# Designing a minibinder against tRNA-2-methylthio-N(6)-dimethylallyladenosine synthase

The target was tRNA-2-methylthio-N(6)-dimethylallyladenosine synthase from Bacillota.

Target sequence: MAIVRKDGVKAWVTVMYGCNNFCSYCIVPYVRGRERSRTMDNILEEVRMLGCQGFKEITLLGQNVNSYGKDIGDGTSFAGLIREVNKVPEIERIRFTTSHPKDLSDELIYAIRDCEKVCEHLHLPFQAGSTRILKMMNRKYTKEDYINLASKIKENIPDITLTTDIIVGFPGETEEDFLDTLDILEKVRFDNAFTFLYSKRTGTPAAKMEQQVPEEVKKDRFQRLLATQNRISKELNDMFLGKVVEVLVEGVSKTNDEILTGRTRGNKVVNFKGDSTLIGQLVNVKIDTVKTWSLEGNVVK

Starting binder: MKKERTHEELLEDARKAGDELIKAINEGKGLDRIPSKAQAWDYEFREAATSQEDIQAFNEIKQKVYGALYEKGLIPPNALYAQ

This is the structural model for those sequences.
């Protein structure tokens, strides 16, 4: 299986191909709508090979990783895969994406909680806060389902960082629908959100929908959402002030060659002055500066 | 010493990768692997983004790729929003 890697420290491994949406349109005529999981042995062999090459962090990728193994049909599960990857000695950190609220199992939550190498970061797209808009998007959960799931995750893994995806201005979105999106931000308190301003694209189903949201309204809602999320992100990052965090050092900062950059287990960016020999190492950094998108500090013993 | 990409380098890399995916989709080459490549590409650039401007620019490029997949019947309606 082809491995896409970017630097000498972090790599990703695809664990399944397609999802029900992508697999249903593969040009191979007898593979329709079917997710295709790689065998666990094949994945583990690749992870071990990457570890032997010096990679320290592995991200497991799939369109909906939570359904990994269902097509195999022998009890293979993503939680089981995570537990086996956790045993690979050469790997220090494990991440995964993308999760879907409808398929996030208790067993996976427990695997994240219990596996030492599995990072306390979960990317869990909610897309919109309105159940009405979620139905129009063909999502399979309600606003309340999402809030309850987020609460269960935080109860089991108190230090977990949550990140999400949000679409603003989806066709048919009203002010009331948008306020539901702001309400989820306040209730769940994501550490970060990837916010997308809906852009009409000719030929897509969304572009053909009636009730397109005016551009000025989309821009207004986008700015209001950014203001709310940036405040929450800063408040959550403020809690790191004075704390020591473990950072996997990834490289040199793009703006200053004397500054190293890396990430916490929660995937928060940390910048600190240091020697380039630290690249690829786990270091402890005491945080002394907090920003919306990053933390700063000094290496400690 | 590895250096982080500038904003402009990041966007240019994203455009190149997106254009290569669109070309492969339109030519019908390697269609069985395209969804996985598109996801790895999306993951890579989400991790590299450092601002909301970066995110919006990636979304515009991503919409072109997903449009090409939809036109070929490789994804259902609203797949971009069904993740």
């Amino acid at each position: 299986m082809a491995i896409v890697r970017k630097d000498g420290v972090k790599a990703w491994v695809t664990v399944m191909y397609g999802c029900n949406n992508f697999c249903s349109y593969c040009i191979v005529p007898y593979v329709r709508g079917r997710e295709r999981s790689r065998t666990m042995d094949n994945i583990l062999e690749e992870v071990r090979m990457l570890g032997c090459q010096g990679f320290k962090e592995i991200t497991l990728l799939g369109q909906n990783v939570n359904s990994y193994g269902k097509d195999i049909g022998d009890g293979t599960s993503f939680a089981g895969l995570i537990r086996e990857v956790n045993k690979v000695p050469e790997i220090e950190r494990i991440r995964f994406t993308t999760s879907h609220p409808k398929d996030l199992s208790d067993e996976l939550i427990y695997a994240i909680r219990d596996c030492e190498k599995v990072c306390e970061h979960l990317h869990l797209p909610f897309q919109a806060g309105s159940t009405r808009i979620l139905k129009m998007m063909n999502r399979k959960y309600t606003k309340e389902d999402y809030i309850n799931l987020a609460s269960k995750i935080k109860e089991n893994i108190p230090d977990i960082t949550l990140t999400t995806d949000i679409i603003v201005g989806f066709p048919g979105e009203t002010e009331e629908d948008f306020l539901d999106t702001l309400d989820i931000l306040e209730k769940v308190r994501f550490d970060n959100a990837f916010t997308f301003l809906y852009s009409k694209r000719t030929g897509t189903p969304a572009a053909k929908m009636e009730q397109q949201v005016p551009e000025e309204v989309k821009k207004d809602r986008f700015q209001r959402l950014l203001a709310t999320q940036n405040r929450i992100s800063k408040e959550l990052n403020d809690m790191f002030l004075g704390k020591v965090v473990e950072v996997l050092v990834e490289g040199v900062s793009k703006t200053n060659d004397e500054i190293l950059t890396g990430r916490t287990r929660g995937n928060k960016v940390v910048n600190f002055k240091g020697d380039s020999t630290l690249i690829g190492q786990l270091v402890n950094v005491k945080i002394d500066t907090v920003k919306t998108w990053s933390l700063e500090g000094n290496v400690v013993k | 010493m590895k250096k982080e990409r500038t904003h402009e380098e990041l966007l240019e890399d994203a455009r190149k990768a997106g254009d290569e995916l669109i070309k492969a989709i339109n030519e019908g080459k390697g269609l069985d692997r395209i969804p996985s490549k598109a996801q790895a590409w999306d993951y890579e650039f989400r991790e590299a983004a450092t601002s909301q401007e970066d995110i919006q620019a990636f979304n515009e490029i991503k919409q072109k790729v997903y449009g090409a997949l939809y036109e070929k019947g490789l994804i259902p309606p609203n797949a971009l929003y069904a993740q």

All structures and outcomes here were computed, so statements about binding are predictions that no experiment has tested.

## Helices 2 and 3 and a neighboring loop

The first step, Gly73Leu in the binder, ranked far lower than the starting design. Gly73, in the loop after helix 3, had no lasting contact with the target, and the leucine variant could not be placed reliably. Glycine allows backbone angles that other residues resist, so the loop may have needed it to turn.

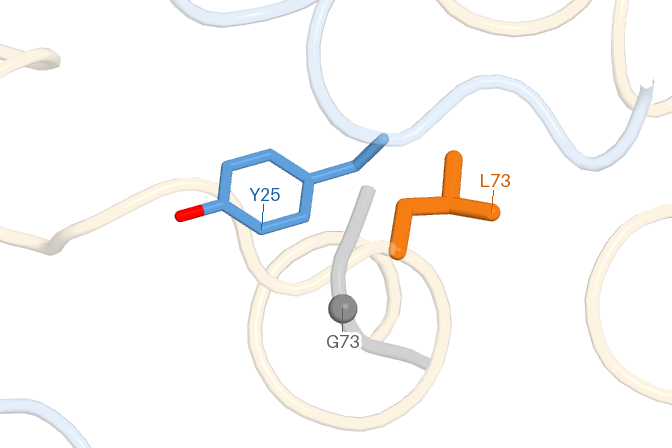
Gly73Leu near target Tyr25, with the variant laid onto the earlier design's pose, the old side chain in gray, the new one in orange and target residues in blue. Throughout, dashed lines are the polar contacts of just the one model drawn; the text counts only contacts that most of the models share.

Ser36Lys, in helix 2, was predicted to bind worse. The small serine had rested against target Tyr17, whereas lysine left the binding mode uncertain. A long, charged side chain may have been too much for that space.

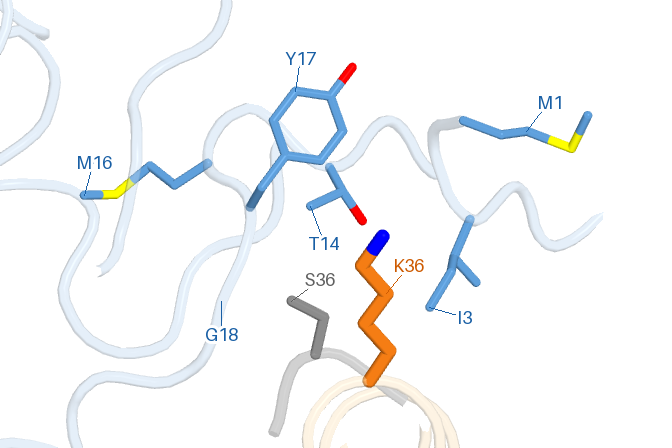
Ser36Lys with target Thr14, Met16 and Tyr17.

Ile55Lys, in helix 3, also ranked lower. Isoleucine had lain against target Phe194 and Phe196, and no dependable placement emerged with lysine. Those rings probably suited a branched hydrocarbon better than a charge that prefers water. The starting design remained the parent sequence.

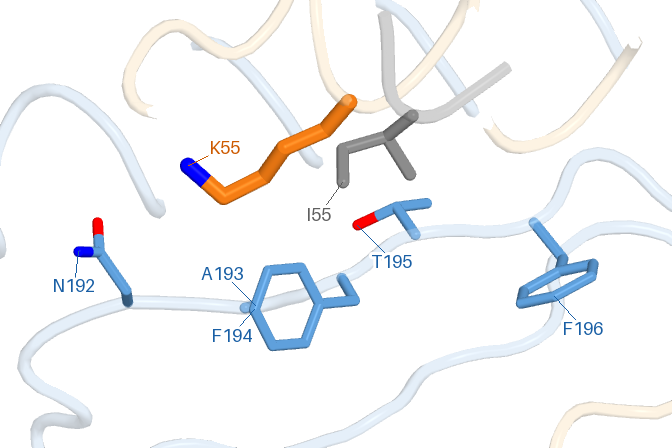
Ile55Lys with target Phe194, Thr195 and Phe196.

## Helix 4 and the target loop around Pro205

Pro77Phe ranked higher and became the parent sequence. Proline had touched only target Pro205, while phenylalanine also reached Phe170 and Ala206. Binder Pro76 and Ala79 both gained contact with target Phe22, so the benefit may have come from a closer fit across this whole region.

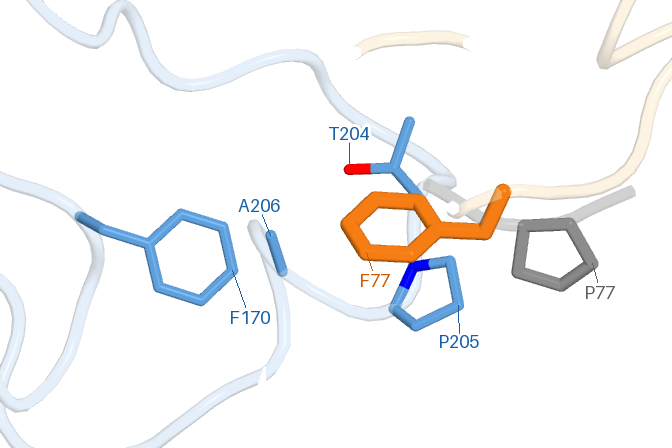
Pro77Phe with target Phe170, Thr204, Pro205 and Ala206.

Phe77Glu, at the same position, was predicted to bind better still and was carried forward. Glutamate gave up target Phe170 but lay along Thr204, Pro205 and Ala206, hydrogen-bonding to the Ala206 backbone. That polar link plausibly mattered more than the ring had. The gain came despite losses elsewhere, including hydrogen bonds from binder Asp32 to target Arg36 and from binder Gln39 to the target Gln63 backbone.

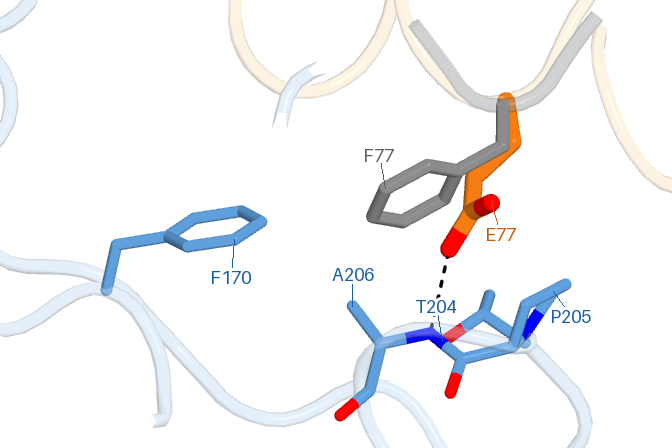
Phe77Glu with target Phe170, Thr204, Pro205 and Ala206.

## The binder's Arg46 and the end of helix 3

The next step combined Arg46Ile with Glu71Asn, and the pair ranked far lower. Arg46, in helix 2, had formed a salt bridge with target Asp165 while leaning on Phe194; isoleucine kept only the Phe194 contact. Glu71, in helix 3, had paired with target Arg201, which asparagine merely grazed. The binder also shifted on the target. Losing the charge pairs was a likely cause, though neither substitution could be blamed individually.

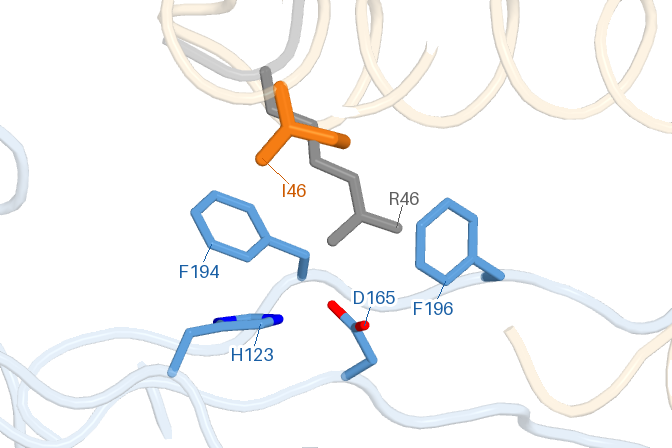
Arg46Ile with target His123, Asp165, Phe194 and Phe196.

Arg46Ala together with Leu74Ile was likewise predicted to bind far worse. Leu74, in a loop, had only brushed target Val31, and the double variant had no trustworthy position on the target. Both this step and the previous one removed the arginine that paired with target Asp165, which suggested that it mattered, but it was never changed alone. The Glu77 design stayed the parent sequence.

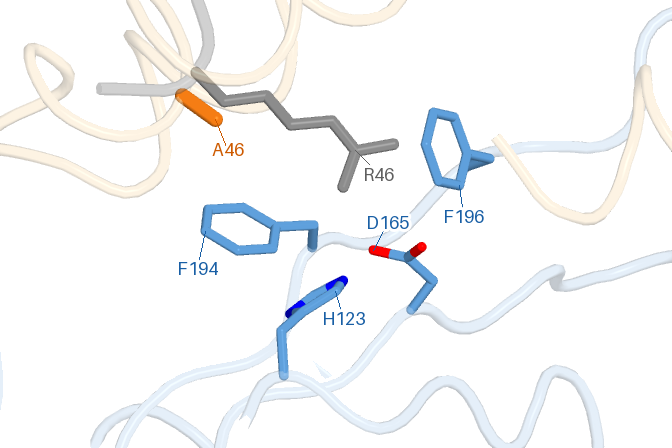
Arg46Ala with target His123, Asp165, Phe194 and Phe196.

## The binder's termini and helix 3

Lys3Tyr with Tyr81Leu ranked lower and was dropped. In the N-terminal tail, Lys3 had made a salt bridge with target Asp257, which tyrosine traded for contact with Val252 and Lys254. In helix 4, Tyr81 had nestled among target Ile167, Phe170, Tyr198 and Ala206, and the smaller leucine no longer reached Ile167. Either loss could have accounted for the result.

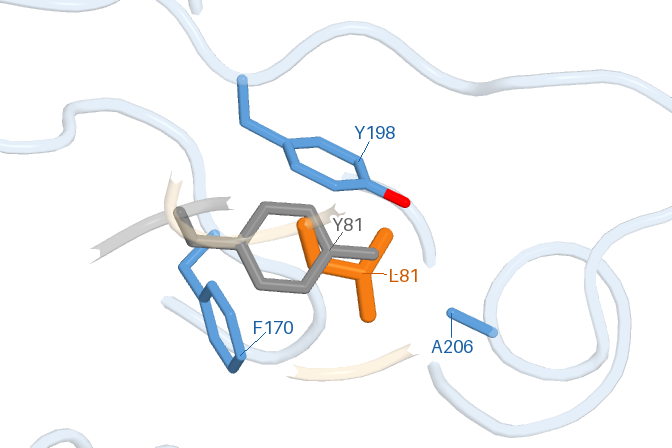
Tyr81Leu with target Phe170, Tyr198 and Ala206, with the old binder laid onto the new pose.

Glu4Gln with Lys64Glu was predicted to bind better, and both entered the parent sequence. Glu4 had simply rested against target Lys254. Gln4 made a backbone-to-backbone hydrogen bond with target Val252, bonded to the Lys254 backbone, and touched Ser253 and Thr261. Binder position 64, in helix 3, had no persistent target contact with either residue. A better-seated tail was the visible change, but the charge reversal at 64 may also have contributed.

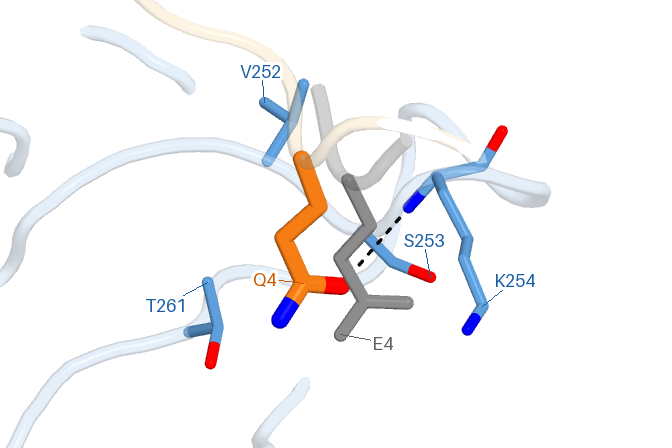
Glu4Gln with target Val252, Ser253, Lys254 and Thr261.

Gly67Asp, further along helix 3, ranked lower. Glycine had hardly met target Arg201, and aspartate formed a salt bridge with it. However, binder Glu71 lost its own bridge to that arginine, so the new pair apparently just displaced an existing one. Contacts from binder Pro76 to target Cys26 and from binder Ala82 to target Gln127 also disappeared.

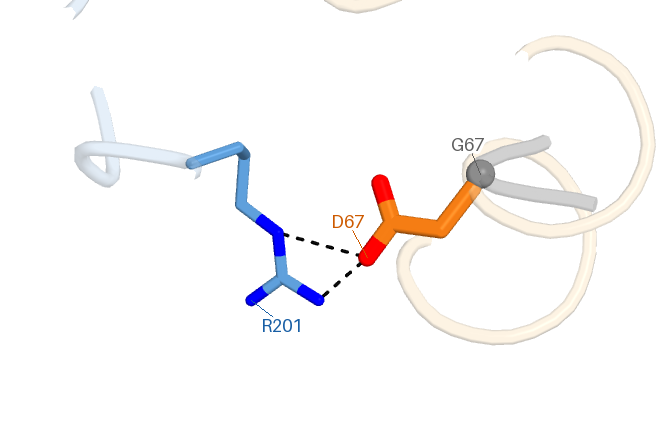
Gly67Asp with target Arg201.

## The binder's loops and helix 4

With Leu74Trp, the design was predicted to bind far worse. Leu74 had no stable target contact in the current parent sequence, while tryptophan reached target Cys19, and binder Gln63 regained a backbone hydrogen bond to target Arg201. These added contacts did not explain the drop; the bulky ring may have disturbed the binder's own loop.

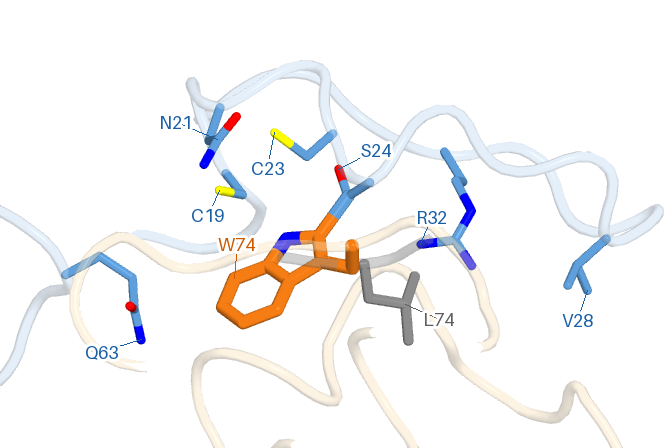
Leu74Trp with target Cys19, Cys23, Val28 and Arg32.

Glu77Phe put phenylalanine back into helix 4 and ranked lower. The ring touched target Cys23, Cys26, Phe170, Thr204 and Ala206, but could not make glutamate's hydrogen bond to the Ala206 backbone. Binder Pro76, Tyr81 and Ala82 also each gave up a contact, although others formed. As in the earlier comparison, broader nonpolar contact seemed a poor exchange for the polar link.

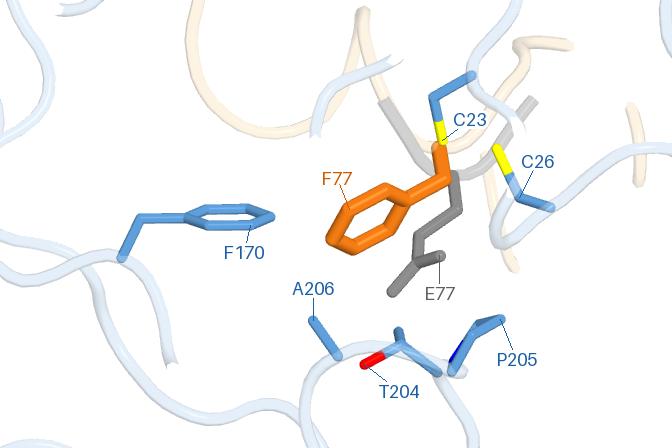
Glu77Phe with target Cys23, Cys26, Phe170, Thr204 and Ala206.

Leu31Pro, in the loop before helix 2, ranked far lower. Leucine had only skimmed target Arg32, and proline made no lasting contact. Binder Gln39 lost its hydrogen bond to target Thr98, and binder Ala82 lost touch with target Gln127. Proline's constrained backbone may have altered the approach to helix 2.

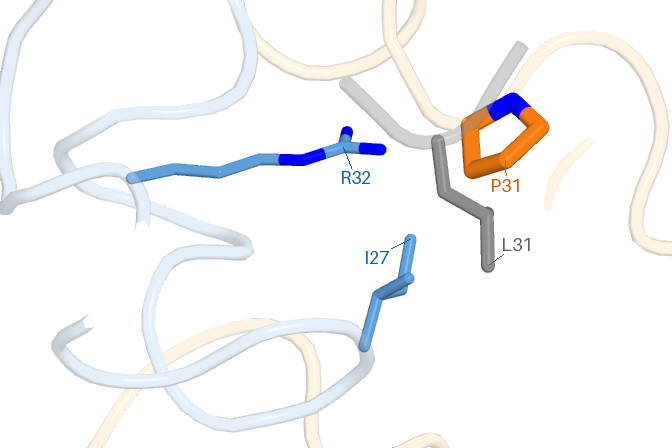
Leu31Pro with target Ile27 and Arg32.

Leu31Phe was predicted to bind worse too, though less severely. Phenylalanine found no regular target partner either, and binder Pro76 lost contact with target Cys26. Since both replacements hurt at a position so peripheral to the interface, leucine may have served mainly to support the binder's own shape.

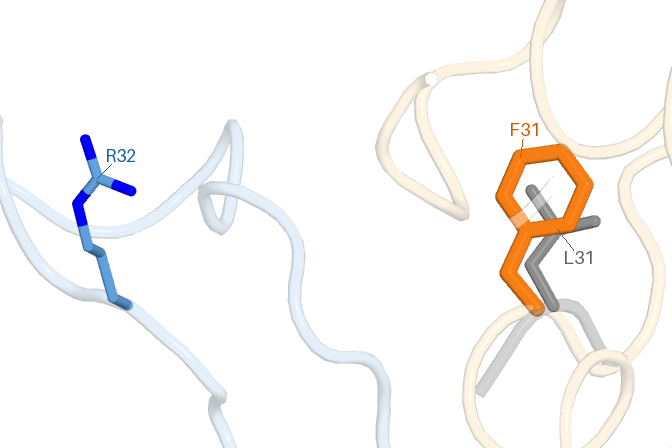
Leu31Phe with target Arg32.

## The acidic side chains of helices 2 and 4

Glu47Arg, in helix 2, ranked lower. Glutamate had formed a salt bridge with target Arg263 and a hydrogen bond with Asn267. Arginine kept the backbone hydrogen bond to Arg263 and found salt bridges with target Glu57 and Glu250, but it sat close to the positive Lys10, Arg95 and Arg263. Repulsion from that cluster probably outweighed the new pairs.

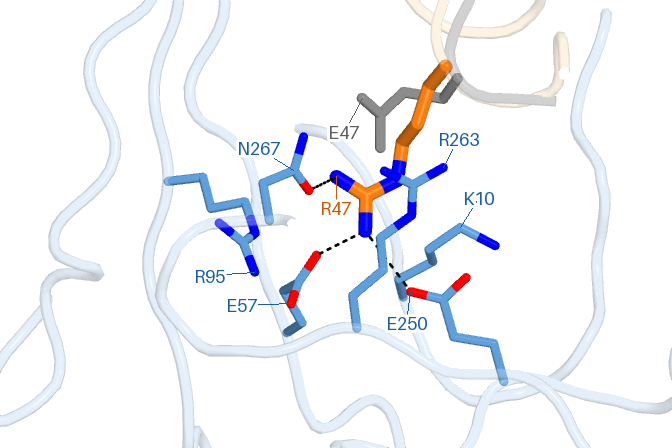
Glu47Arg with target Lys10, Glu57, Arg95, Glu250, Arg263 and Asn267.

Glu77Leu was predicted to bind worse. Leucine retained only target Pro205, losing Thr204 and the hydrogen bond to the Ala206 backbone. Binder Tyr81 bonded to that backbone instead but lost contact with target Ile167. Glutamate had thus outranked each nonpolar residue seen at 77, consistent with a site that rewards hydrogen bonding from this position.

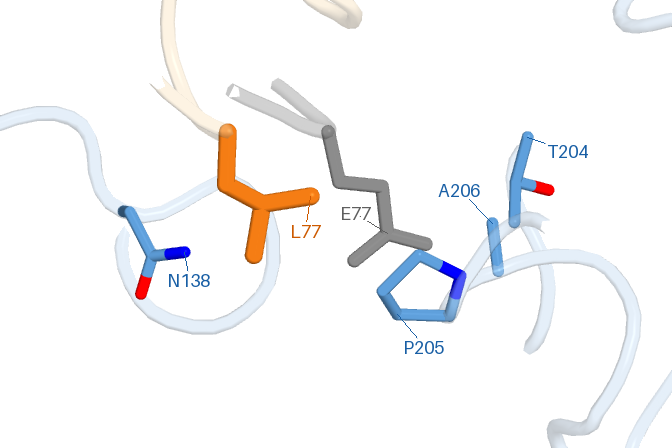
Glu77Leu with target Thr204, Pro205 and Ala206.

Glu44Trp, in helix 2, ranked far lower. Glutamate had paired with target Arg5 while lying against Trp12; the new tryptophan did neither and met target Ile3. The salt bridge between binder Glu71 and target Arg201 vanished as well. This site appeared to favor an acid over a large aromatic ring, and the parent sequence was kept.

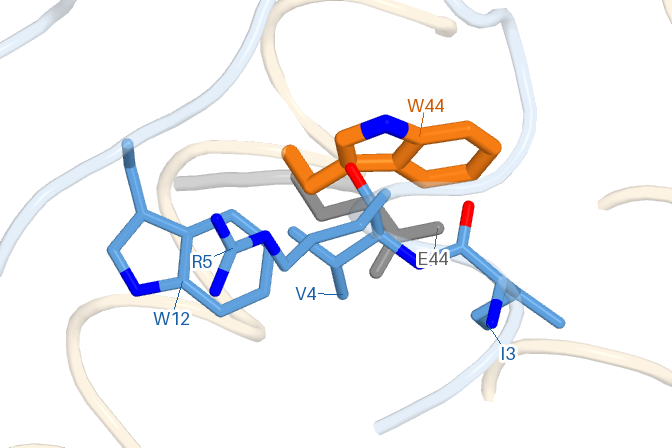
Glu44Trp with target Ile3, Arg5 and Trp12.

## The interface as a whole

The best design carried Glu4Gln, Lys64Glu and Pro77Glu. It ranked far higher than the starting binder, and its interface was predicted with confidence.

Final binder: MKKQRTHEELLEDARKAGDELIKAINEGKGLDRIPSKAQAWDYEFREAATSQEDIQAFNEIKQEVYGALYEKGLIPENALYAQ

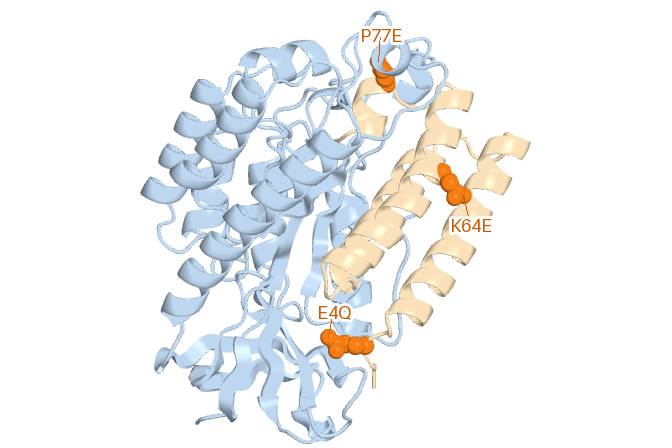
The final complex, with the target in pale blue, the binder in pale orange and the side chains that differ from the start as orange spheres.

The predictions favored matched charges along helix 2: Glu44 for target Arg5, Glu47 for target Arg263 and, less certainly, Arg46 for target Asp165. They also favored a small residue at 36 beside target Tyr17 and a hydrophobic one at 55 against target Phe194. Binder Tyr43 lay among target Trp12, Thr59, Leu61 and Thr97, although it was never varied.

At the edges, the predictions favored glutamate at 77, bonded to the target Ala206 backbone, and a tail running along target Val252 to Lys254, with Gln4 introduced alongside Glu64. Also worth keeping, on evidence from paired substitutions, were binder Lys3 for target Asp257, Glu71 for target Arg201, and an aromatic Tyr81 reaching target Ile167.

The predictions disfavored positive charge at binder positions 36, 47 and 55, tryptophan at 44, and an acid at 67 competing for target Arg201. They also argued for leaving binder Leu31, Gly73 and Leu74 alone, even though these loop residues had little contact with the target.